# Fitting a minibinder to an Enterobacteriaceae tail fiber assembly protein

The binder covered a surface of helices, short strands and loops on its target, a tail fiber assembly protein from Enterobacteriaceae. Phenylalanines, tyrosines and methionines lay there among charged and polar side chains. The 66-residue minibinder faced them mainly with one helix and three strands.

Target sequence: MQHCKNFTETVELTPVQQEMKDSFCFRFIHDENGVDWYILQKKFMPDSLKLMYDQNGLIIYADKDVTKLFPLNCSVVEFADTDIPDDFQPGKFTYSNGTIAPVQIDYVALATAERDRRMAVVTARINQLTEAQDDGDITNSELVELAALREFRTKLRRLDLTTAPDIDWPSS

Starting binder: MSFSLRDKRISDFSEDDLEALIKARFEGYDVRANLVTLANGNRYAIFSFYKDGELEYSTQILDPSR

Predicted complex (target, then binder):
């Protein structure tokens, strides 16, 4: 099993590579050992599946034809077909330490970010209305709005986010 | 004399058109082009340069921002 890691752009080009870059903005890459991708790709088995994964381990491309990979800021590992999950799909799986696994979605983290976004919006409007109230420049309809916004914010603050993604979001 | 890719989107070309364009500029090579879309939505044209049946370069076009 070939595994080529941590490709970065090659900046010290040969004269031919520099001409290619100057003519068409071509760029070149090498692995963590300084070996160019064109050399490394010759070492892969023809019939293996080549997985290209990013710095977070997300597999973003897969192909048996290694010439279809250009792993800038990525790594490449090969697997026999028998070692690939039946439901494998690029973009939905990660690679780590020989293991191909589904991406884990942190629904609690997503719900927390959305609650925080809604909290920021409602707090900004409450602050505007409170400043108008302090200035003696608040209407009766704005007082009703302020009371409703404070209730809404309390509902946001008290949400049970452990039930994500099934969250009963309050109405403003 | 030759087409420039600096002013055009890669998706406007077929792989065969890209191969012909690059071969015309670098006449000592057989060239294969691959248009690839990654799962993250990024798109590339990858060029493989062969001389006497041996791969000598694997490169991509830098997506120009200017």
């Amino acid at each position: 099993m070939q595994h080529c890691k941590n490709f970065t752009e090659t900046v010290e080009l040969t004269p031919v590579q520099q001409e290619m870059k100057d003519s068409f903005c071509f760029r070149f890459i090498h692995d963590e050992n300084g070996v160019d991708w064109y050399i490394l790709q010759k070492k892969f088995m023809p019939d293996s599946l080549k997985l290209m994964y990013d710095q977070n381990g997300l597999i973003i491309y897969a192909d048996k034809d290694v010439t279809k990979l250009f792993p800038l800021n990525c790594s490449v590992v090969e697997f026999a077909d028998t070692d690939i999950p039946d439901d494998f799909q690029p973009g939905k799986f990660t690679y780590s330490n020989g293991t191909i696994a589904p991406v884990q979605i942190d629904y609690v983290a997503l719900a927390t970010a959305e609650r925080d976004r809604r909290m920021a919006v409602v707090t900004a409007r409450i602050n505007q209305l409170t400043e108008a109230q302090d200035d003696g420049d608040i209407t009766n309809s704005e007082l009703v709005e302020l009371a409703a916004l404070r209730e809404f914010r309390t509902k946001l603050r008290r949400l049970d986010l452990t039930t994500a993604p099934d969250i009963d979001w309050p109405s403003s | 004399m030759s087409f420039s890719l600096r002013d055009k989107r890669i998706s406007d070309f077929s792989e065969d058109d890209l191969e012909a364009l690059i071969k015309a500029r670098f006449e000592g090579y057989d060239v294969r082009a691959n248009l690839v879309t990654l799962a993250n939505g990024n798109r590339y044209a990858i060029f493989s340069f062969y001389k006497d049946g041996e791969l000598e370069y694997s490169t991509q076009i830098l997506d120009p921002s200017r």

None of these binders was made or tested, and all structures and binding effects were computed. Each variant was built on the best design so far and compared with it. Target residues are labelled as such, and all others belong to the binder.

## The hydrophobic patches under the sheet

The first variant combined p.Tyr29Trp, p.Leu38Ser and p.Tyr57Ile. Loop residue Tyr29 had grazed target Val16, Leu38 in strand 1 had rested on target Met52 and Tyr61, and Tyr57 in strand 3 had covered target Val16, Gln17, Met20 and Phe28. The calculations indicated that the trio was roughly neutral toward complex formation, so the starting design stayed.

Trp29 found no steady partner, Ser38 met target Ile60, and Ile57 kept only target Met20. Asn34 gained hydrogen bonds to target Thr67, which may have offset the lost packing.

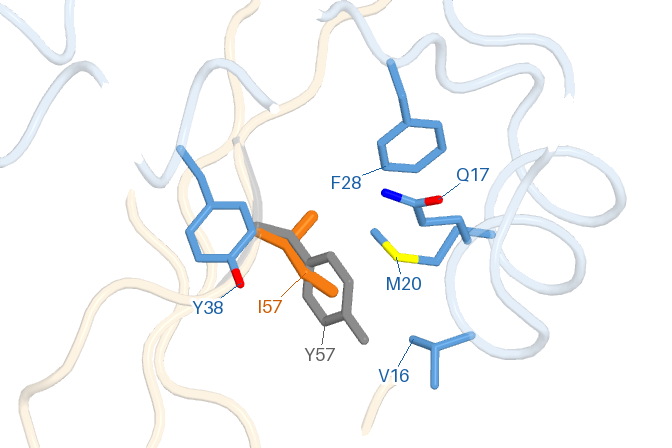
The p.Tyr57Ile swap, with the old side chain gray, the new one orange, and target Val16, Gln17, Met20, Phe28 and Tyr38 blue. Dashes in these pictures mark polar contacts in a single prediction; the description keeps to bonds found in a majority of the models.

Next came p.Leu55Glu in strand 3. The leucine had packed against target Tyr38 and Gln41, with a backbone hydrogen bond to target Lys42. In the model, this swap appeared to leave the binder far worse at binding.

Glu55 held only target Tyr38, through packing and a backbone hydrogen bond, and nearby Tyr57 and Ser58 lost some packing too. A carboxylate is costly to pull out of water, which probably made it a poor substitute for leucine here.

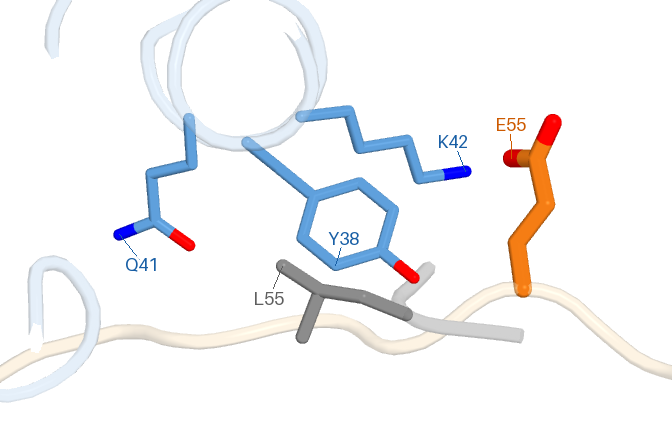
The p.Leu55Glu swap beside target Tyr38, Gln41 and Lys42.

Another variant joined p.Ser2Pro, p.Val36Thr and p.Thr59Ala. Ser2, in the opening loop, had lacked a steady contact, and Val36 in strand 1 had leaned on target Tyr61 and Lys68. Thr59 in strand 3 had sat on target Phe26 and Phe28 while hydrogen bonding to the backbone of target Arg27. The change seemed to help predicted binding, and all three swaps were carried forward.

Pro2 brushed target Cys25, and Ala59 kept both aromatic partners but lost the hydrogen bond. Thr36 stayed on target Tyr61 and hydrogen bonded to the backbone of target Lys68, while Asn34 bonded to target Thr67. Threonine offers a hydroxyl within a valine-like shape, a plausible source of the gain, although no swap was tried alone.

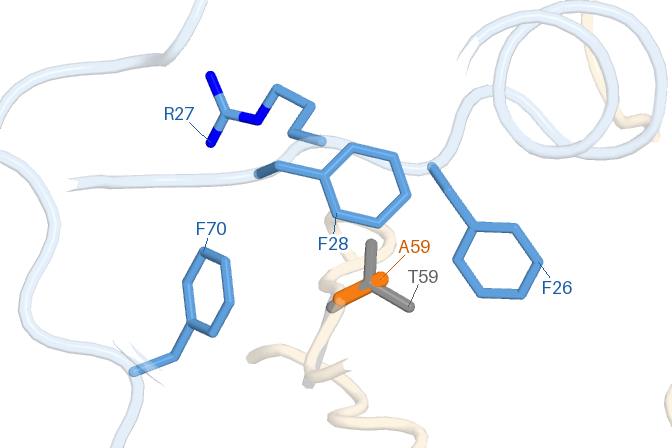
The p.Thr59Ala swap with target Phe26, Arg27, Phe28 and Phe70.

Then came p.Tyr29Met, p.Phe47Leu and p.Phe49Tyr. Tyr29 had skimmed target Val16. In strand 2, both phenylalanines had pressed on target Phe26, with Phe49 also reaching target Met20. The calculations indicated that this set strongly disfavored complex formation.

Met29 made no lasting contact, while Leu47 and Tyr49 kept the same partners. Arg25 lost its hydrogen bond to target Ser23, and binder Phe26 came off target Glu19 and Ser23. The aromatic cluster may have been disturbed, but the contacts did not single out a cause.

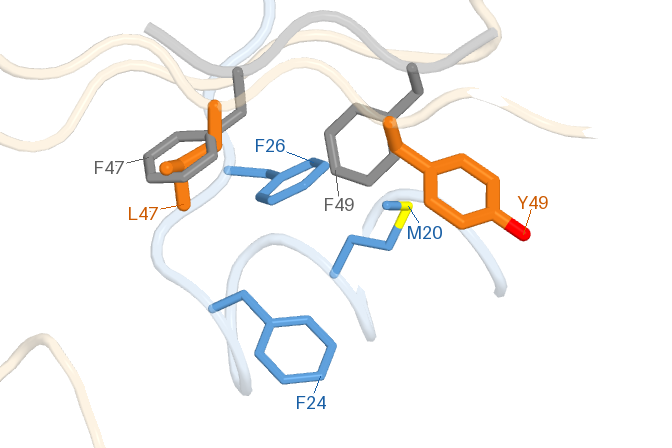
The p.Phe49Tyr and p.Phe47Leu swaps near target Met20, Phe24 and Phe26.

## Polar side chains along the strands

The p.Glu56Val swap replaced a strand 3 glutamate that had only brushed target Tyr38. In the model, it appeared to leave the binder no better or worse at binding. Valine made the same faint contact, suggesting that this side chain contributed little.

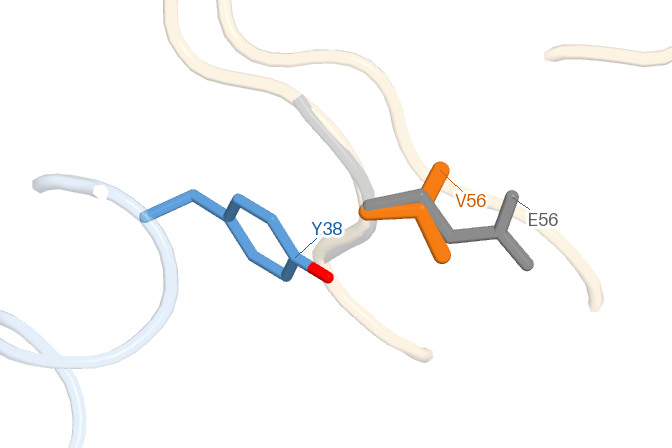
The p.Glu56Val swap next to target Tyr38.

In strand 1, p.Arg32Asn removed an arginine that had formed a salt bridge with target Asp65 in the starting design, but by now merely grazed target Asp65 and Thr67. The change seemed to do little to predicted binding. Asn32 just reached target Thr67, and there was probably little left to lose.

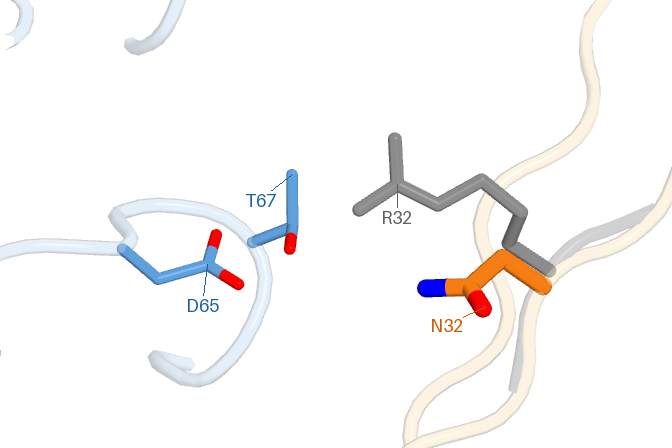
The p.Arg32Asn swap near target Asp65 and Thr67.

The next swap was p.Gln60Met in strand 3. Gln60 had paired backbone to backbone with target Arg27, made a further hydrogen bond to it, and lain against target Phe70. The calculations indicated that methionine favored complex formation, and it joined the best design so far.

Met60 preserved the backbone pairing and the contact with target Phe70. The further hydrogen bond disappeared, as did the one from Ser58 to target Gln41. A flexible, nonpolar side chain likely suited the aromatic ring better than an amide did.

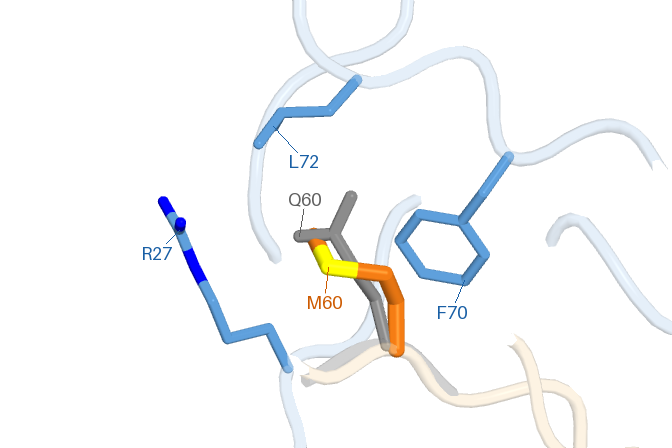
The p.Gln60Met swap with target Arg27, Phe70 and Leu72.

## The helix and the neighboring strands

One variant brought together p.Arg25Gln, p.Phe47Leu and p.Ala59Gly. From the helix, Arg25 had made a salt bridge to target Glu19, hydrogen bonded to target Ser23 and rested on target Phe24. Phe47 had touched target Phe26, and Ala59 target Phe26 and Phe28. In the model, these swaps appeared to leave the binder worse at binding.

Gln25 kept only target Phe24, Leu47 stayed on target Phe26, and Gly59 made just glancing contacts. Tyr57 also lost target Phe28. Thinner hydrophobic packing, or a strand loosened by glycine, could account for the decline.

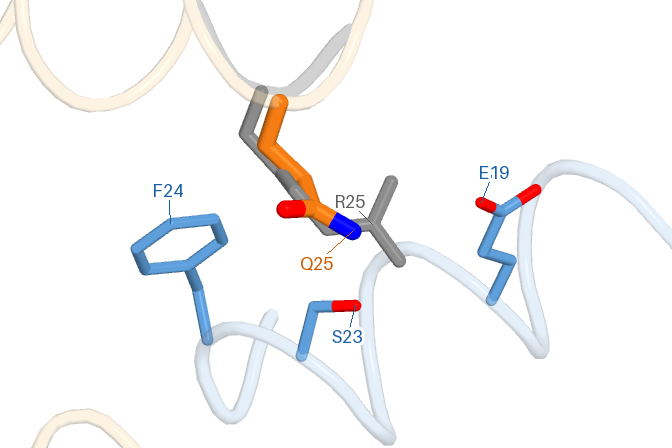
The p.Arg25Gln swap facing target Glu19, Ser23 and Phe24.

The following variant carried p.Asn34His, p.Glu56Val and p.Ile61Val. Asn34 in strand 1 had hydrogen bonded to the side chain and backbone of target Thr67 and touched target Lys68. Glu56 had grazed target Tyr38, and Ile61 in strand 3 had spanned target Phe24 and Phe26. The change seemed to make little difference to predicted binding, and it was not kept.

His34 traded the bond to the backbone of target Thr67 for packing against that residue, and Val61 retained only target Phe26. Both apparently preserved enough of the original fit.

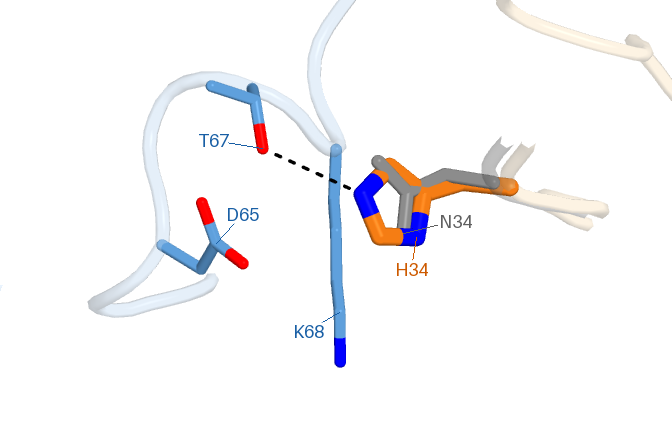
The p.Asn34His swap with target Asp65, Thr67 and Lys68.

Then p.Arg25Glu accompanied p.Asn34His and p.Glu56Val. Arg25 had engaged target Glu19, Ser23 and Phe24, Asn34 target Thr67 and Lys68, and Glu56, faintly, target Tyr38. The calculations indicated that the combination was about neutral toward complex formation.

Glu25 held only target Phe24, His34 and Val56 behaved as before, and binder Phe26 gained contact with target Phe26. Since even a charge reversal was tolerated, the lost salt bridge probably did not by itself explain the decline of the Gln25 variant.

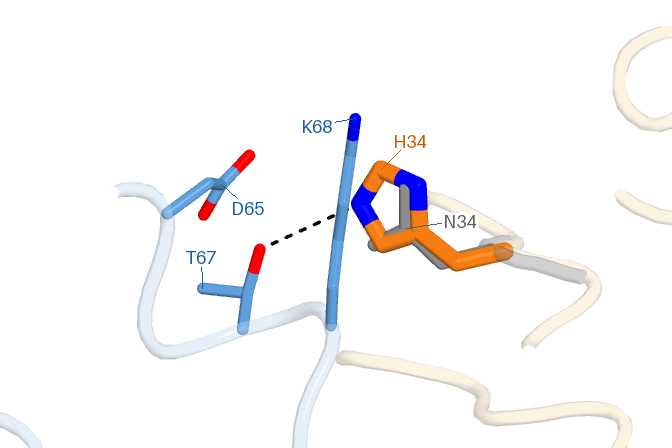
The p.Asn34His swap in this variant, beside target Asp65, Thr67 and Lys68.

Next were p.Asn34Gln, p.Phe47Met and p.Leu55Tyr. Asn34 had met target Thr67 and Lys68, Phe47 target Phe26, and Leu55 target Tyr38, Gln41 and Lys42. In the model, the swaps appeared to leave the binder much worse at binding.

The binder could not be placed reliably, so no new contacts could be read. Tyrosine may have been too bulky at position 55, but either of the other swaps could have contributed.

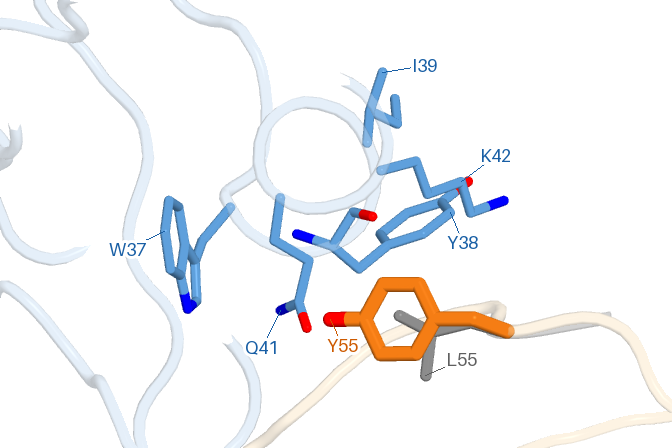
The p.Leu55Tyr swap, laid onto the earlier design's pose, with target Trp37, Tyr38, Ile39, Gln41 and Lys42.

## Strand 3 and the rim of the interface

The lone p.Glu56Val swap returned, now alongside Met60, where Glu56 had still only skimmed target Tyr38. The change seemed to do essentially nothing for predicted binding. Val56 stayed equally peripheral, which likely explained the result, although Tyr57 slipped off target Phe28.

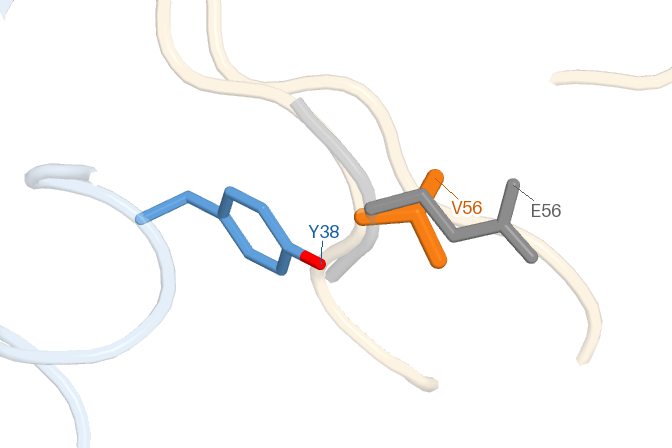
The p.Glu56Val swap near target Tyr38.

In strand 1, p.Thr37Ile altered a residue that had scarcely reached target Tyr61. The calculations indicated that it was roughly neutral toward complex formation. Isoleucine made the same slight contact, so its extra hydrophobic surface presumably went unused.

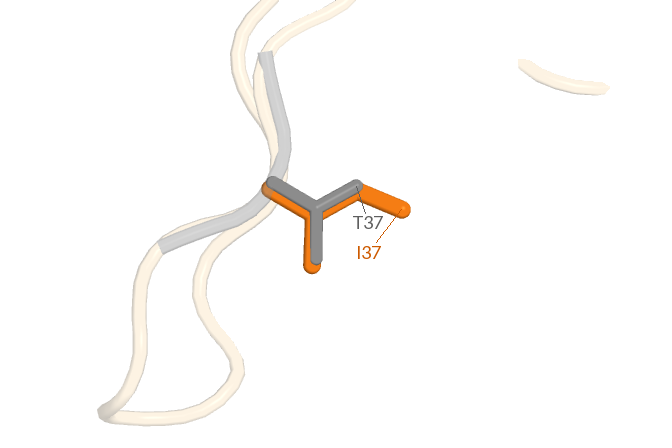
The p.Thr37Ile swap, with no target residue close enough to draw.

Another variant combined p.Phe47Trp, p.Leu55Ala and p.Leu62His. Phe47 had rested on target Phe26 and Leu55 on target Tyr38, Gln41 and Lys42, while Leu62 in strand 3 had brushed target Arg27. In the model, the set appeared to leave the binder worse at binding.

Trp47 and His62 kept the old contacts, but Ala55 retained only the backbone hydrogen bond to target Lys42. Asn34 also lost its bonds to target Thr67. Alanine was plausibly too short to replace leucine, though its effect could not be separated from the others.

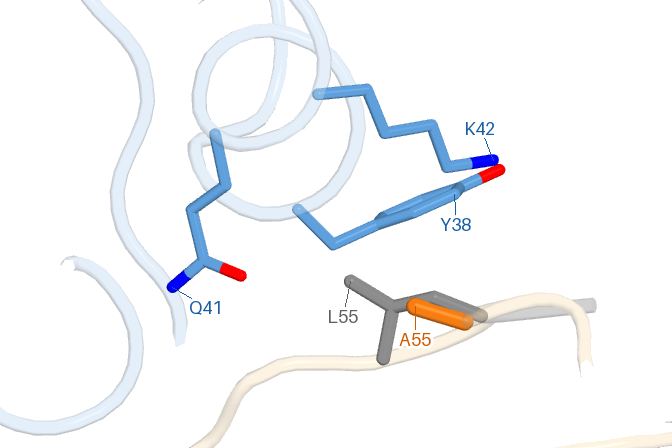
The p.Leu55Ala swap with target Tyr38, Gln41 and Lys42.

On its own, p.Ile61Val shortened a side chain that had touched target Phe24 and Phe26. The change seemed neither to help nor to hurt predicted binding. Val61 kept only target Phe26, perhaps at little cost because the binder's helix still covered target Phe24.

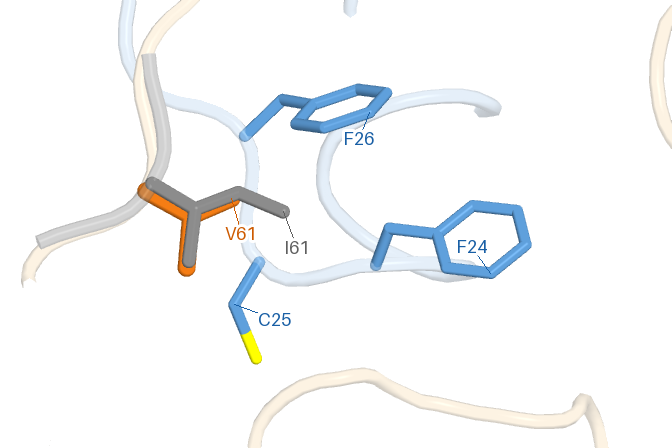
The p.Ile61Val swap beside target Phe24, Cys25 and Phe26.

The p.Asn34His swap was also tried alone, replacing the asparagine that had engaged target Thr67 and Lys68. The calculations indicated little effect on complex formation. His34 packed against both and kept a hydrogen bond to target Thr67, suggesting that its polar ring could stand in for the amide.

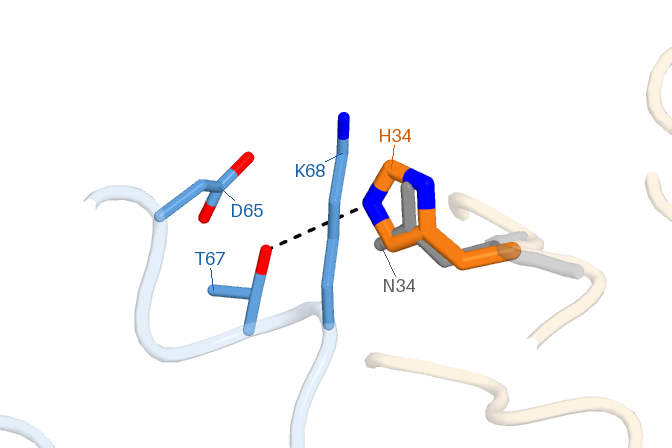
The p.Asn34His swap near target Asp65, Thr67 and Lys68.

In the loop after strand 3, p.Pro64Glu replaced a proline that had made no steady contact with the target. In the model, it appeared to leave binding about where it was. Glu64 found no partner either, probably because it lay outside the interface.

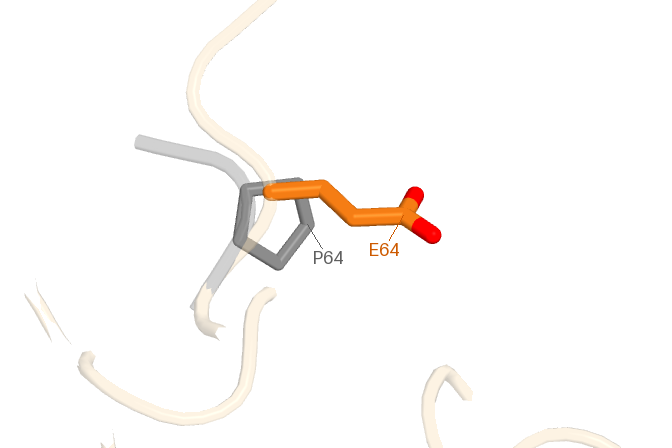
The p.Pro64Glu swap, with no target residue near enough to show.

## The interface as a whole

The best design overall carried p.Ser2Pro, p.Val36Thr, p.Thr59Ala and p.Gln60Met. It was predicted to bind better than the starting design, and its interface was modelled with confidence.

Final binder: MPFSLRDKRISDFSEDDLEALIKARFEGYDVRANLTTLANGNRYAIFSFYKDGELEYSAMILDPSR

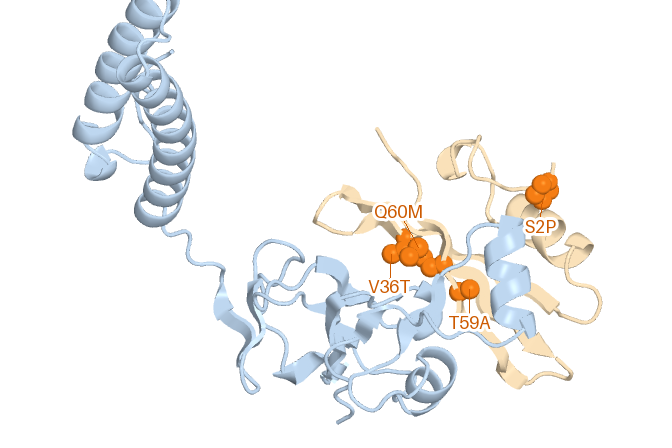
The final complex, with the target pale blue, the binder pale orange, and side chains that differ from the start as orange spheres.

The predictions favored a broad hydrophobic cover over target Met20, Phe24, Phe26 and Phe28, supplied by binder Leu21, Ile22, Phe26, Phe47, Phe49, Tyr57, Ala59 and Ile61. The clearest preferences were for nonpolar side chains in strand 3: leucine over glutamate at position 55, against target Tyr38, and methionine over glutamine at position 60, against target Phe70, with the backbone paired to target Arg27. A hydrogen-bonding threonine at 36 and a small alanine at 59 were favored as a group with Pro2. Position 34 accepted asparagine or histidine, position 61 accepted isoleucine or valine, and the swaps at 32, 37, 56 and 64 mattered little.

The predictions argued most directly against a negative charge at position 55. They also disfavored every variant that put alanine or tyrosine there, replaced Phe47 or Phe49, or placed glycine at 59, although those swaps were seen only in combinations.